The starting design is a nanobody of 120 residues, set against a STAS domain-containing protein from Solimonas. Its three CDR loops and part of its framework meet a largely helical surface.

Target sequence: MSGLPEKLDLHSVPGLMPRADMLAASGTLDLSGVRQVDSAGVAFLVELQRRARRQQRDLSYTGAGERLRRLAAFFEVDTLLKLA

Starting design: QVQLQESGGGLVQPGGSLRLSCAASGLTGRIAMLSWYRQAPGKERELVATTSGNGAYTQYADSVKGRFTISRDNAKNTVSLQMNSLKPEDTAVYYCNLILRSRGVIDAYWGQGTQVTVSS

In silico complex, binder last:
């Protein structure tokens, strides 16, 4: 299902990396449960998009909260992440 | 074509300092994120410090906050990590990471890593 923790951050991202290929293949990944995010979380979402592209799959994110959207905009990657 | 080269690692005693540098070449777009990660033996690679391409946003891992400083020299396309008050727990291979946006595509690049060993 979502498979993402409430805190998507420098503490949680390393444990998610083994699942990155699976998450990238999901087509749509629900972020509505993500309450806290930092730059490691944004970098992880970038990595999923990169993996999806290498798999020749589309990946979009749904339910992204305002904090995530603002942080991604800070890095100027918000439009490229395909946040719905 | 994009290449990252780290330098500045080495052996240092607890309480000492090191300055890591990462030289970037072959850039084909705008830098979104510049980061240092580290990986200790038997552990997963973890974020140490990040700064945005425009320098307006900077984040440090709690374990290094106040001791490490990430900085960028735009003239030389280098990013540095000043590491003060080093502890044995900081022993790891340190990796430079660059996220680049170009022509609607996001890509990430990694250096080969530089070893930092903090030991008495």
């Amino acid at each position: 299902m979502s498979g993402l923790p409430e805190k998507l951050d420098l503490h949680s991202v390393p444990g998610l990396m083994p699942r990155a290929d699976m998450l990238a293949a999901s087509g749509t990944l629900d972020l509505s449960g993500v309450r806290q995010v930092d730059s490691a979380g944004v970098a992880f979402l970038v990595e999923l998009q990169r993996r999806a592209r290498r798999q020749q799959r589309d990946l979009s994110y749904t339910g992204a909260g305002e904090r995530l959207r603002r942080l991604a905009a800070f890095f100027e990657v918000d439009t490229l992440l395909k946040l719905a | 074509q994009v290449q990252l080269q780290e330098s500045g690692g080495g052996l240092v005693q607890p309480g000492g300092s090191l300055r890591l540098s990462c030289a970037a070449s072959g850039l084909t777009g705008r830098i979104a994120m510049l980061s240092w990660y580290r990986q200790a033996p038997g552990k997963e690679r973890e974020l140490v410090a990040t700064t945005s391409g425009n320098g307006a946003y900077t984040q440090y891992a709690d374990s290094v906050k106040g001791r490490f400083t990430i900085s960028r020299d735009n003239a030389k396309n280098t990013v540095s990590l000043q590491m003060n008050s080093l502890k044995p727990e900081d022993t790891a291979v340190y990796y430079c990471n660059l996220i680049l946006r170009s022509r609607g595509v996001i890509d990430a690049y990694w250096g080969q890593g530089t070893q930092v060993t903090v030991s008495s």

Numbering runs sequentially along each chain, not by an antibody scheme. The binder's CDR2 lies against the target's Ser39, Phe74 and Phe75, CDR1 reaches Phe75 and Glu76, and CDR3 covers Val46, Val77 and Leu80 beside Arg50 and Arg53. Every structure and outcome here is a computed prediction, untested by experiment. Each variant is compared with its parent, the best design so far.

Problem: With Thr50Gly in CDR2, does the binder become less sticky toward the target?

Solution: Yes, it is predicted to be far less sticky. Thr50 rests against the target's Ser39, whereas the variant has no reliable placement. Glycine removes the side chain and loosens the backbone, and either could unsettle this contact.

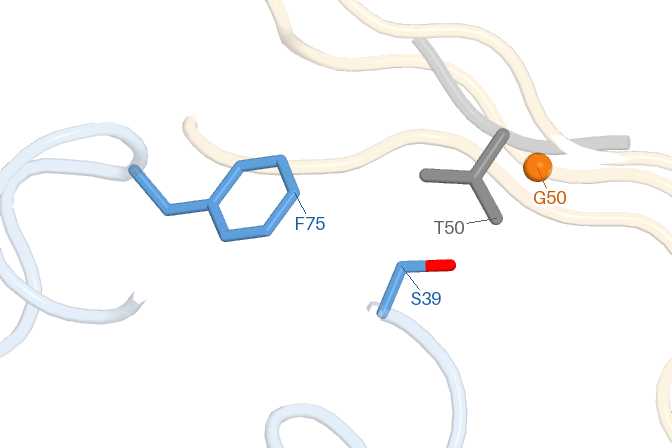
Thr50Gly beside the target's Ser39 and Phe75, with the old side chain gray, the new residue orange and target residues blue. The close-ups each come from a single predicted structure, whose polar contacts are dashed; the text follows the consensus of the predictions, so the two can differ.

Problem: Do Ser52Pro in CDR2 and Asp107Asn in CDR3 together hurt binding?

Solution: Yes, predicted binding suffers badly. In the parent, Ser52 touches the target's Phe75, and Asp107 forms salt bridges with its Arg50 and Arg53. The variant's position is uncertain. Proline constrains the backbone and asparagine removes the charge, so either could be responsible.

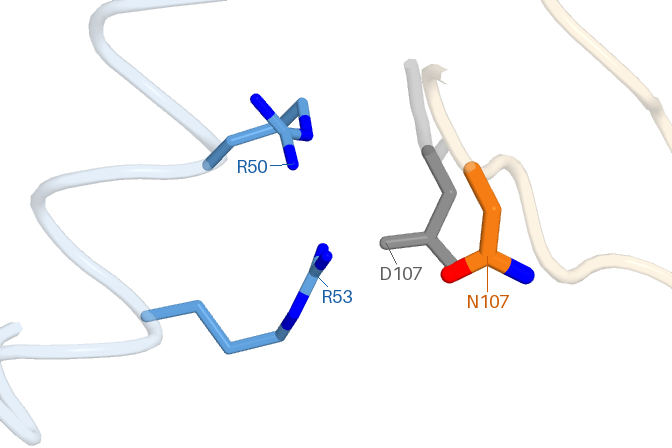
Asp107Asn laid onto the parent's pose, near the target's Arg50 and Arg53.

Problem: Would Ala32Trp in CDR1 with Ala108His in CDR3 give a better binder?

Solution: No, a far worse one is predicted, with no dependable pose. Ala32 only grazes the target's Phe75 and Val77, while Ala108 leans on its Arg50. Both replacements add bulk and may cause crowding, but their effects cannot be separated.

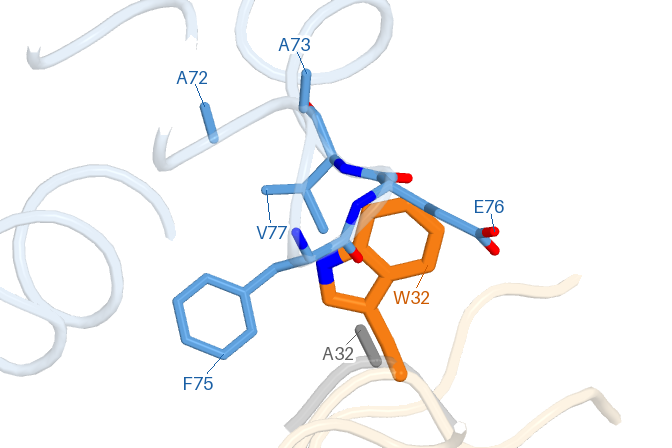
Ala32Trp laid onto the parent's pose, near the target's Phe75, Glu76 and Val77.

Problem: Good or bad for binding: Ser52Gly alone?

Solution: Very bad, as modelled. Serine sits against the target's Phe75, and with glycine the binder finds no convincing position. Even this small side chain appears to matter, perhaps by filling space or steadying CDR2.

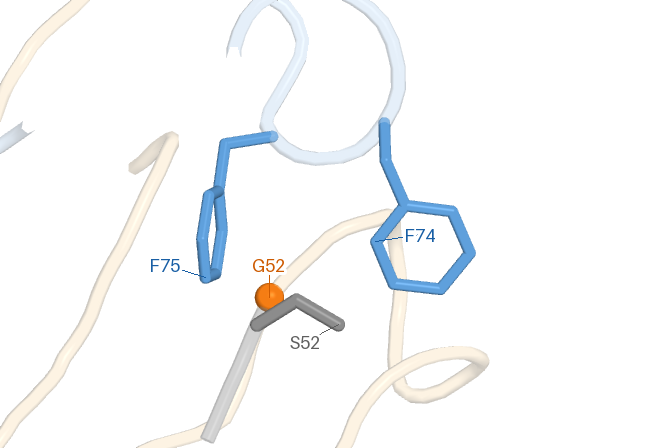
Ser52Gly beside the target's Phe74 and Phe75.

Problem: How would binding shift if the binder took on Val105Gly in CDR3?

Solution: It is expected to weaken greatly. Val105 only brushes the target's Arg53 and Leu80, so lost contact hardly explains why the variant cannot be placed reliably. Branched valine may instead hold the loop in shape.

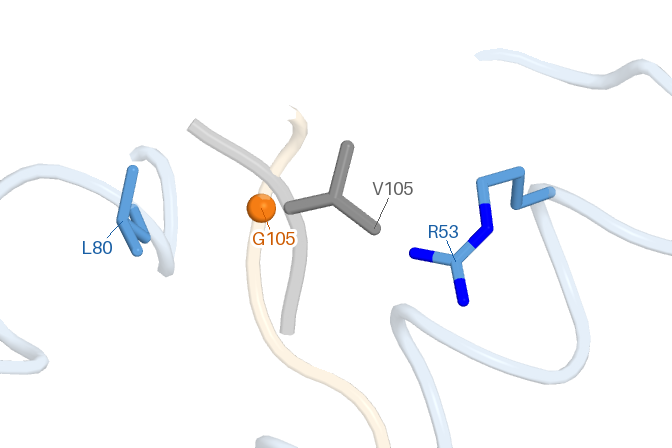
Val105Gly laid onto the parent's pose, near the target's Arg53 and Leu80.

Problem: What would you expect Val105Pro to do to binding strength, if anything?

Solution: The prediction is a large weakening, again with the pose in doubt. Proline restricts the backbone and removes its NH, while glycine frees it. That both fare poorly suggests the loop needs a particular conformation here.

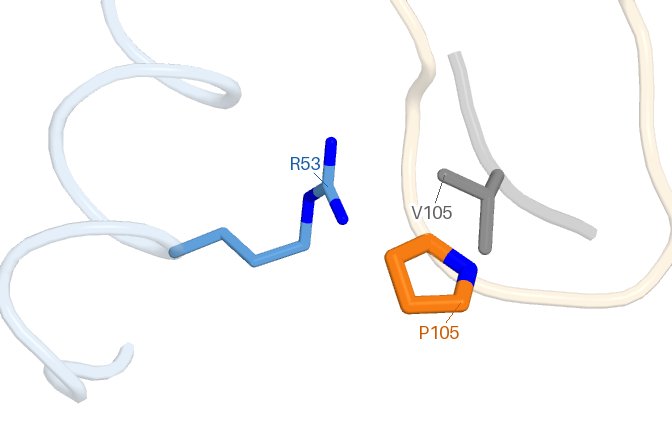
Val105Pro beside the target's Arg53.

Problem: With Ile99Val in CDR3, does the binder become less sticky?

Solution: Yes, predicted binding weakens. Isoleucine spans the target's Ala43 and Val46, but the shorter valine reaches only Val46. Elsewhere, the binder's Asp107 and Ala108 lose their hold on Arg50 and its Met33 leaves Ser39, despite gains for Glu44 on Pro18 and Gln59 on Ser39. The extra carbon probably helps seat the binder.

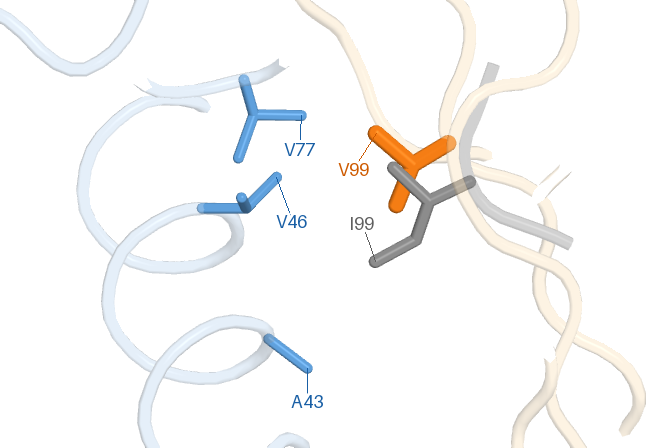
Ile99Val near the target's Ala43, Val46 and Val77.

Problem: Do Gly104Thr and Ala108Ser, both in CDR3, hurt binding?

Solution: No, they are predicted to help, and this variant becomes the parent. Thr104, like the glycine, just skims the target's Leu80. Ser108 trades alanine's packing against Arg50 for light contact with Glu47 and Arg50. These contacts do not explain the gain. Threonine may stiffen the loop and serine may suit its charged neighbours, but neither is tested alone.

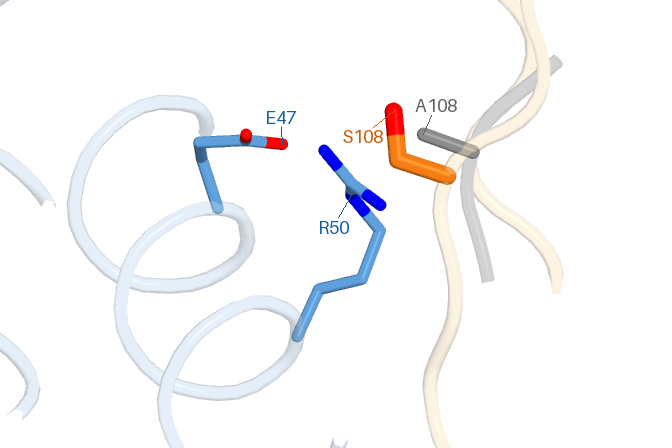
Ala108Ser beside the target's Glu47 and Arg50.

Problem: Would Ser52Leu give a better binder than the new parent?

Solution: No, the modelled binder is far worse and has no trustworthy placement. Leucine might seem a natural partner for the target's Phe75, which serine touches. Taken with the glycine result, though, this suggests a tight site that needs a side chain but has room only for a small one.

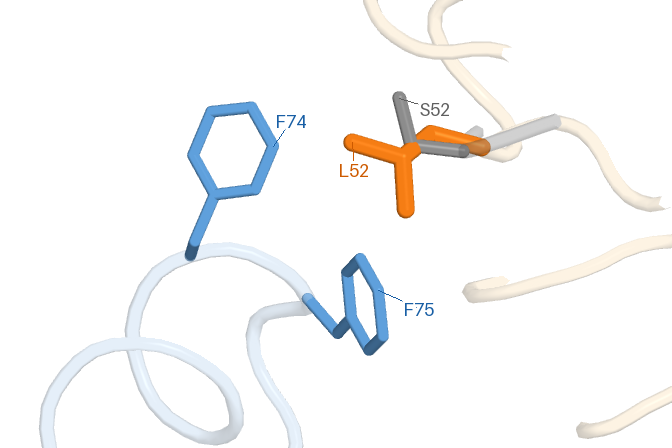
Ser52Leu beside the target's Phe74 and Phe75.

Problem: Good or bad for binding: Ile106Val in CDR3?

Solution: Good, by prediction, and it is carried forward. Valine keeps isoleucine's contacts with the target's Val46, Val77 and Leu80, and the backbone hydrogen bond to Arg53. Elsewhere, the binder's Ala56 and Arg101 stop packing against Phe74 and Glu76, respectively. The smaller residue may fit this hydrophobic patch more easily, though the contacts show no clear reason.

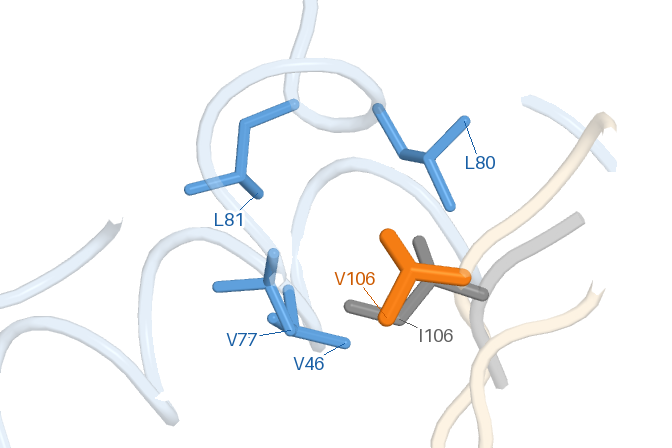
Ile106Val among the target's Val46, Val77, Leu80 and Leu81.

Problem: How would binding shift with Arg101Lys in CDR3?

Solution: It is expected to weaken sharply. Lysine keeps the positive charge, the hydrogen bond to the backbone of the target's Glu76 and the contact with Leu80, and even adds packing against Glu76. The contacts therefore leave the loss unexplained, although arginine's broad, flat tip may matter.

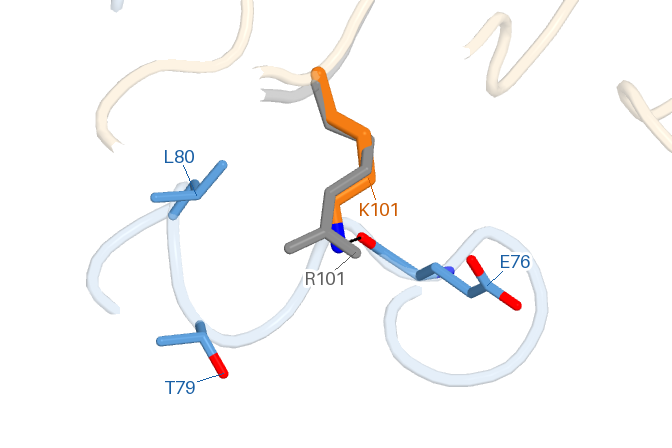
Arg101Lys near the target's Glu76, Thr79 and Leu80.

Problem: What would you expect Tyr57Phe in CDR2 to do to binding?

Solution: Essentially nothing, according to the prediction, so the parent stays. Without the hydroxyl, the residue loses touch with the target's Ser39 but still lies against Phe74 and Phe75. The aromatic ring seems to do most of the work.

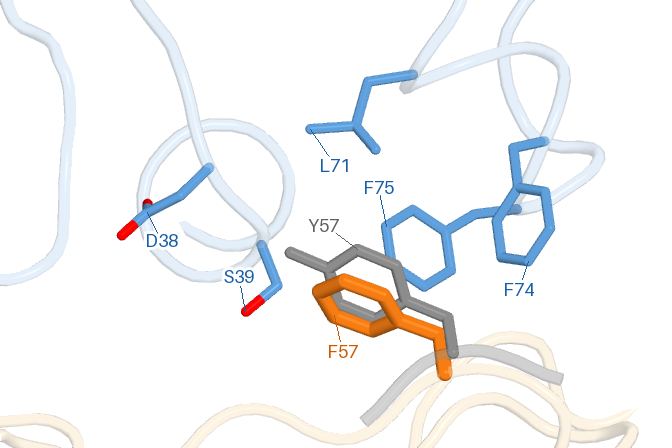
Tyr57Phe near the target's Ser39, Phe74 and Phe75.

Problem: With Ile99Thr and Asp107Leu, does the binder become less sticky?

Solution: Yes, much less in the prediction, and its pose is unresolved. Threonine brings a polar group to where isoleucine meets the target's Ala43 and Val46. Leucine cannot replace the salt bridge to Arg53 made by Asp107, which in this parent also rests on Arg50. Either mutation could be costly.

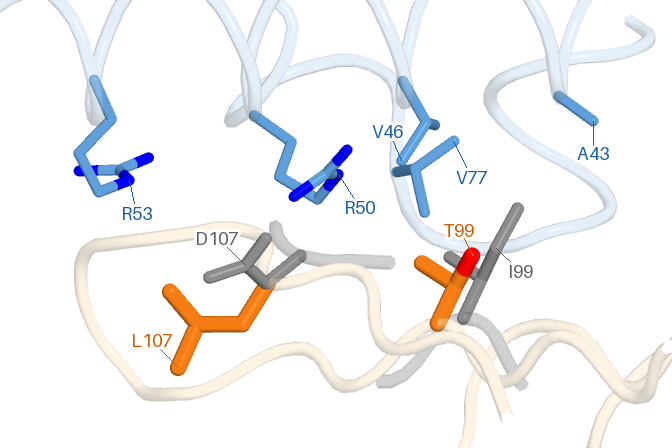
Asp107Leu and Ile99Thr near the target's Ala43, Val46, Arg50 and Arg53.

Problem: Does Tyr57Phe combined with Arg101Asn hurt binding?

Solution: Yes, predicted binding suffers. Phe57 again gives up the target's Ser39, while Asn101 keeps the hydrogen bond to Glu76's backbone but loses Leu80. Since Tyr57Phe alone is neutral, Arg101Asn is the likelier cause. Losing Leu80 cannot be the whole story, because lysine keeps that contact and fares worse.

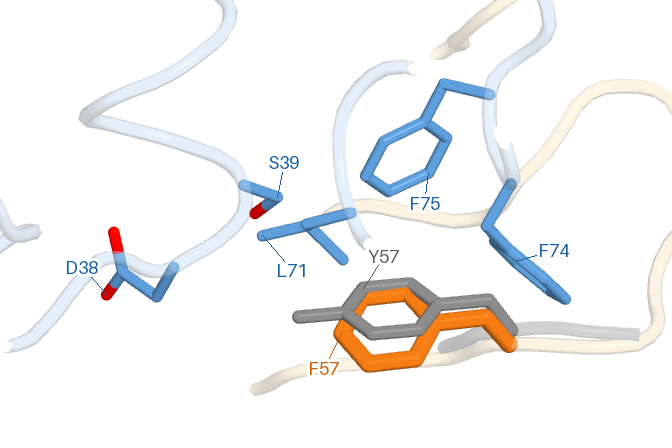
Tyr57Phe, from the paired variant, near the target's Ser39, Phe74 and Phe75.

Problem: Would Ile31Val and Met33Leu in CDR1, with Val105Ile in CDR3, give a better binder?

Solution: Yes, a better one is predicted, and all three are carried forward. Position 31 has no lasting target contact before or after. Leu33 keeps the target's Phe75 but drops methionine's contacts with Ser39 and Val42. Ile105 only brushes Arg53 and Leu80, where this parent's valine presses on Arg53, but it preserves a branched side chain. Meanwhile the binder's Ala56 regains Phe74, and its Tyr57 gains a hydrogen bond to Ser39's backbone. CDR2 may be better seated, though no single mutation can take the credit.

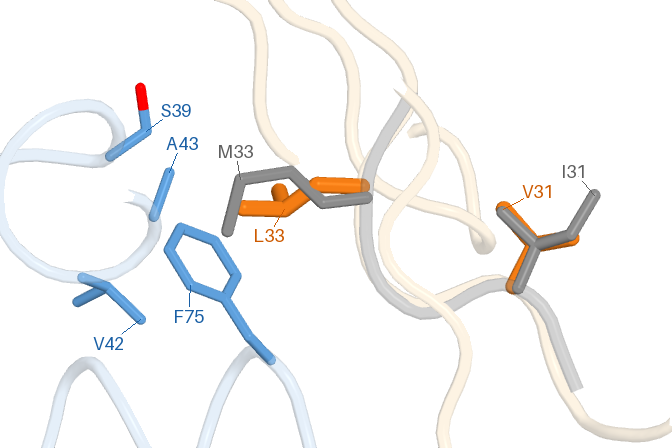
Met33Leu and Ile31Val, with the target's Ser39, Val42, Ala43 and Phe75.

Problem: Good or bad for binding: Ala32Thr with Asp107Tyr?

Solution: Very bad, as computed, with no settled pose. Threonine enlarges a residue that grazes the target's Phe75 and Val77, and tyrosine removes the charge that pairs with its Arg53. Every variant replacing Asp107 fares badly, although each also carries another mutation.

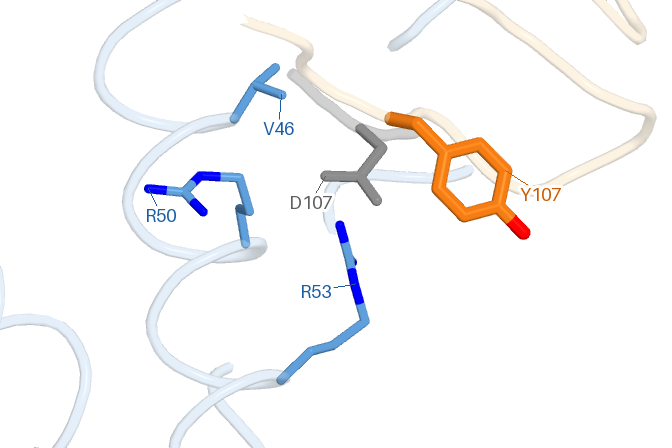
Asp107Tyr laid onto the parent's pose, near the target's Val46, Arg50 and Arg53.

Problem: How would binding shift with Arg30His and Ala32Tyr in CDR1, plus Ala56Leu in CDR2?

Solution: It is expected to weaken greatly, and the binder cannot be placed with confidence. Histidine, shorter and mostly neutral, is unlikely to keep Arg30's salt bridge with the target's Glu76. The other mutations add bulk where alanines approach Phe75 and Val77 or rest on Phe74. Any of them could contribute.

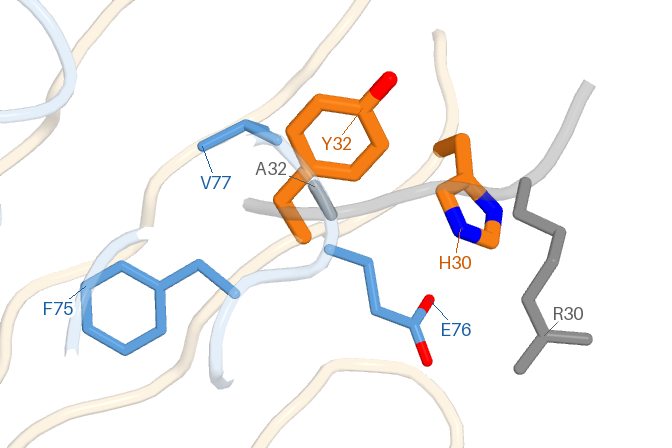
Ala32Tyr and Arg30His near the target's Phe75, Glu76 and Val77.

The best design overall carries Ile31Val, Met33Leu, Gly104Thr, Val105Ile, Ile106Val and Ala108Ser. It is predicted to bind far better than the start, with a confidently modelled interface.

Final design: QVQLQESGGGLVQPGGSLRLSCAASGLTGRVALLSWYRQAPGKERELVATTSGNGAYTQYADSVKGRFTISRDNAKNTVSLQMNSLKPEDTAVYYCNLILRSRTIVDSYWGQGTQVTVSS

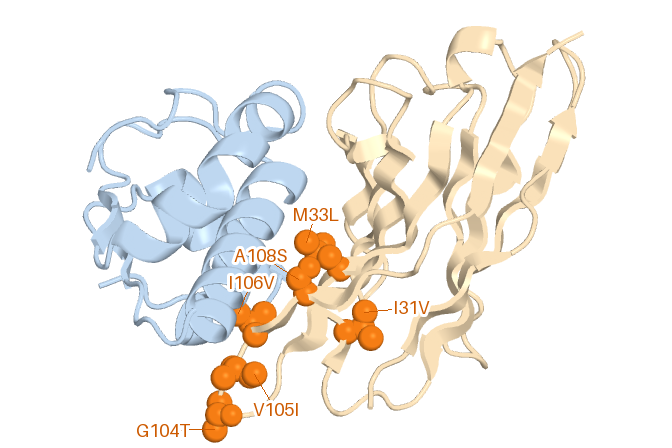
The final complex, with the target pale blue, the binder pale orange and side chains that differ from the start as orange spheres.

What does this target want? The predictions favor closely sized hydrophobic residues in CDR3: Ile99 against the target's Ala43 and Val46, and Val106 against its Val46, Val77 and Leu80. Around the target's Phe74 and Phe75, they favor small Ser52 and Ala56, an aromatic ring at 57 and, as part of a combined change, Leu33. The binder's Thr50 and Gln59 meet the target's Ser39, with Gln59 also hydrogen bonding to Asp38. Framework Glu44 and Leu47, never varied, cover the target's Pro14, Pro18, Leu10 and Ala40.

Among charged residues, the predictions favor arginine specifically at 101, against the target's Glu76 backbone and Leu80. They also support keeping Asp107 opposite Arg53 and Arg30 opposite Glu76, though neither is changed alone. They argue against glycine at 50, 52 or 105, proline at 105, leucine at 52 and a shorter residue at 99, and, less certainly, against added bulk at 32 or 56.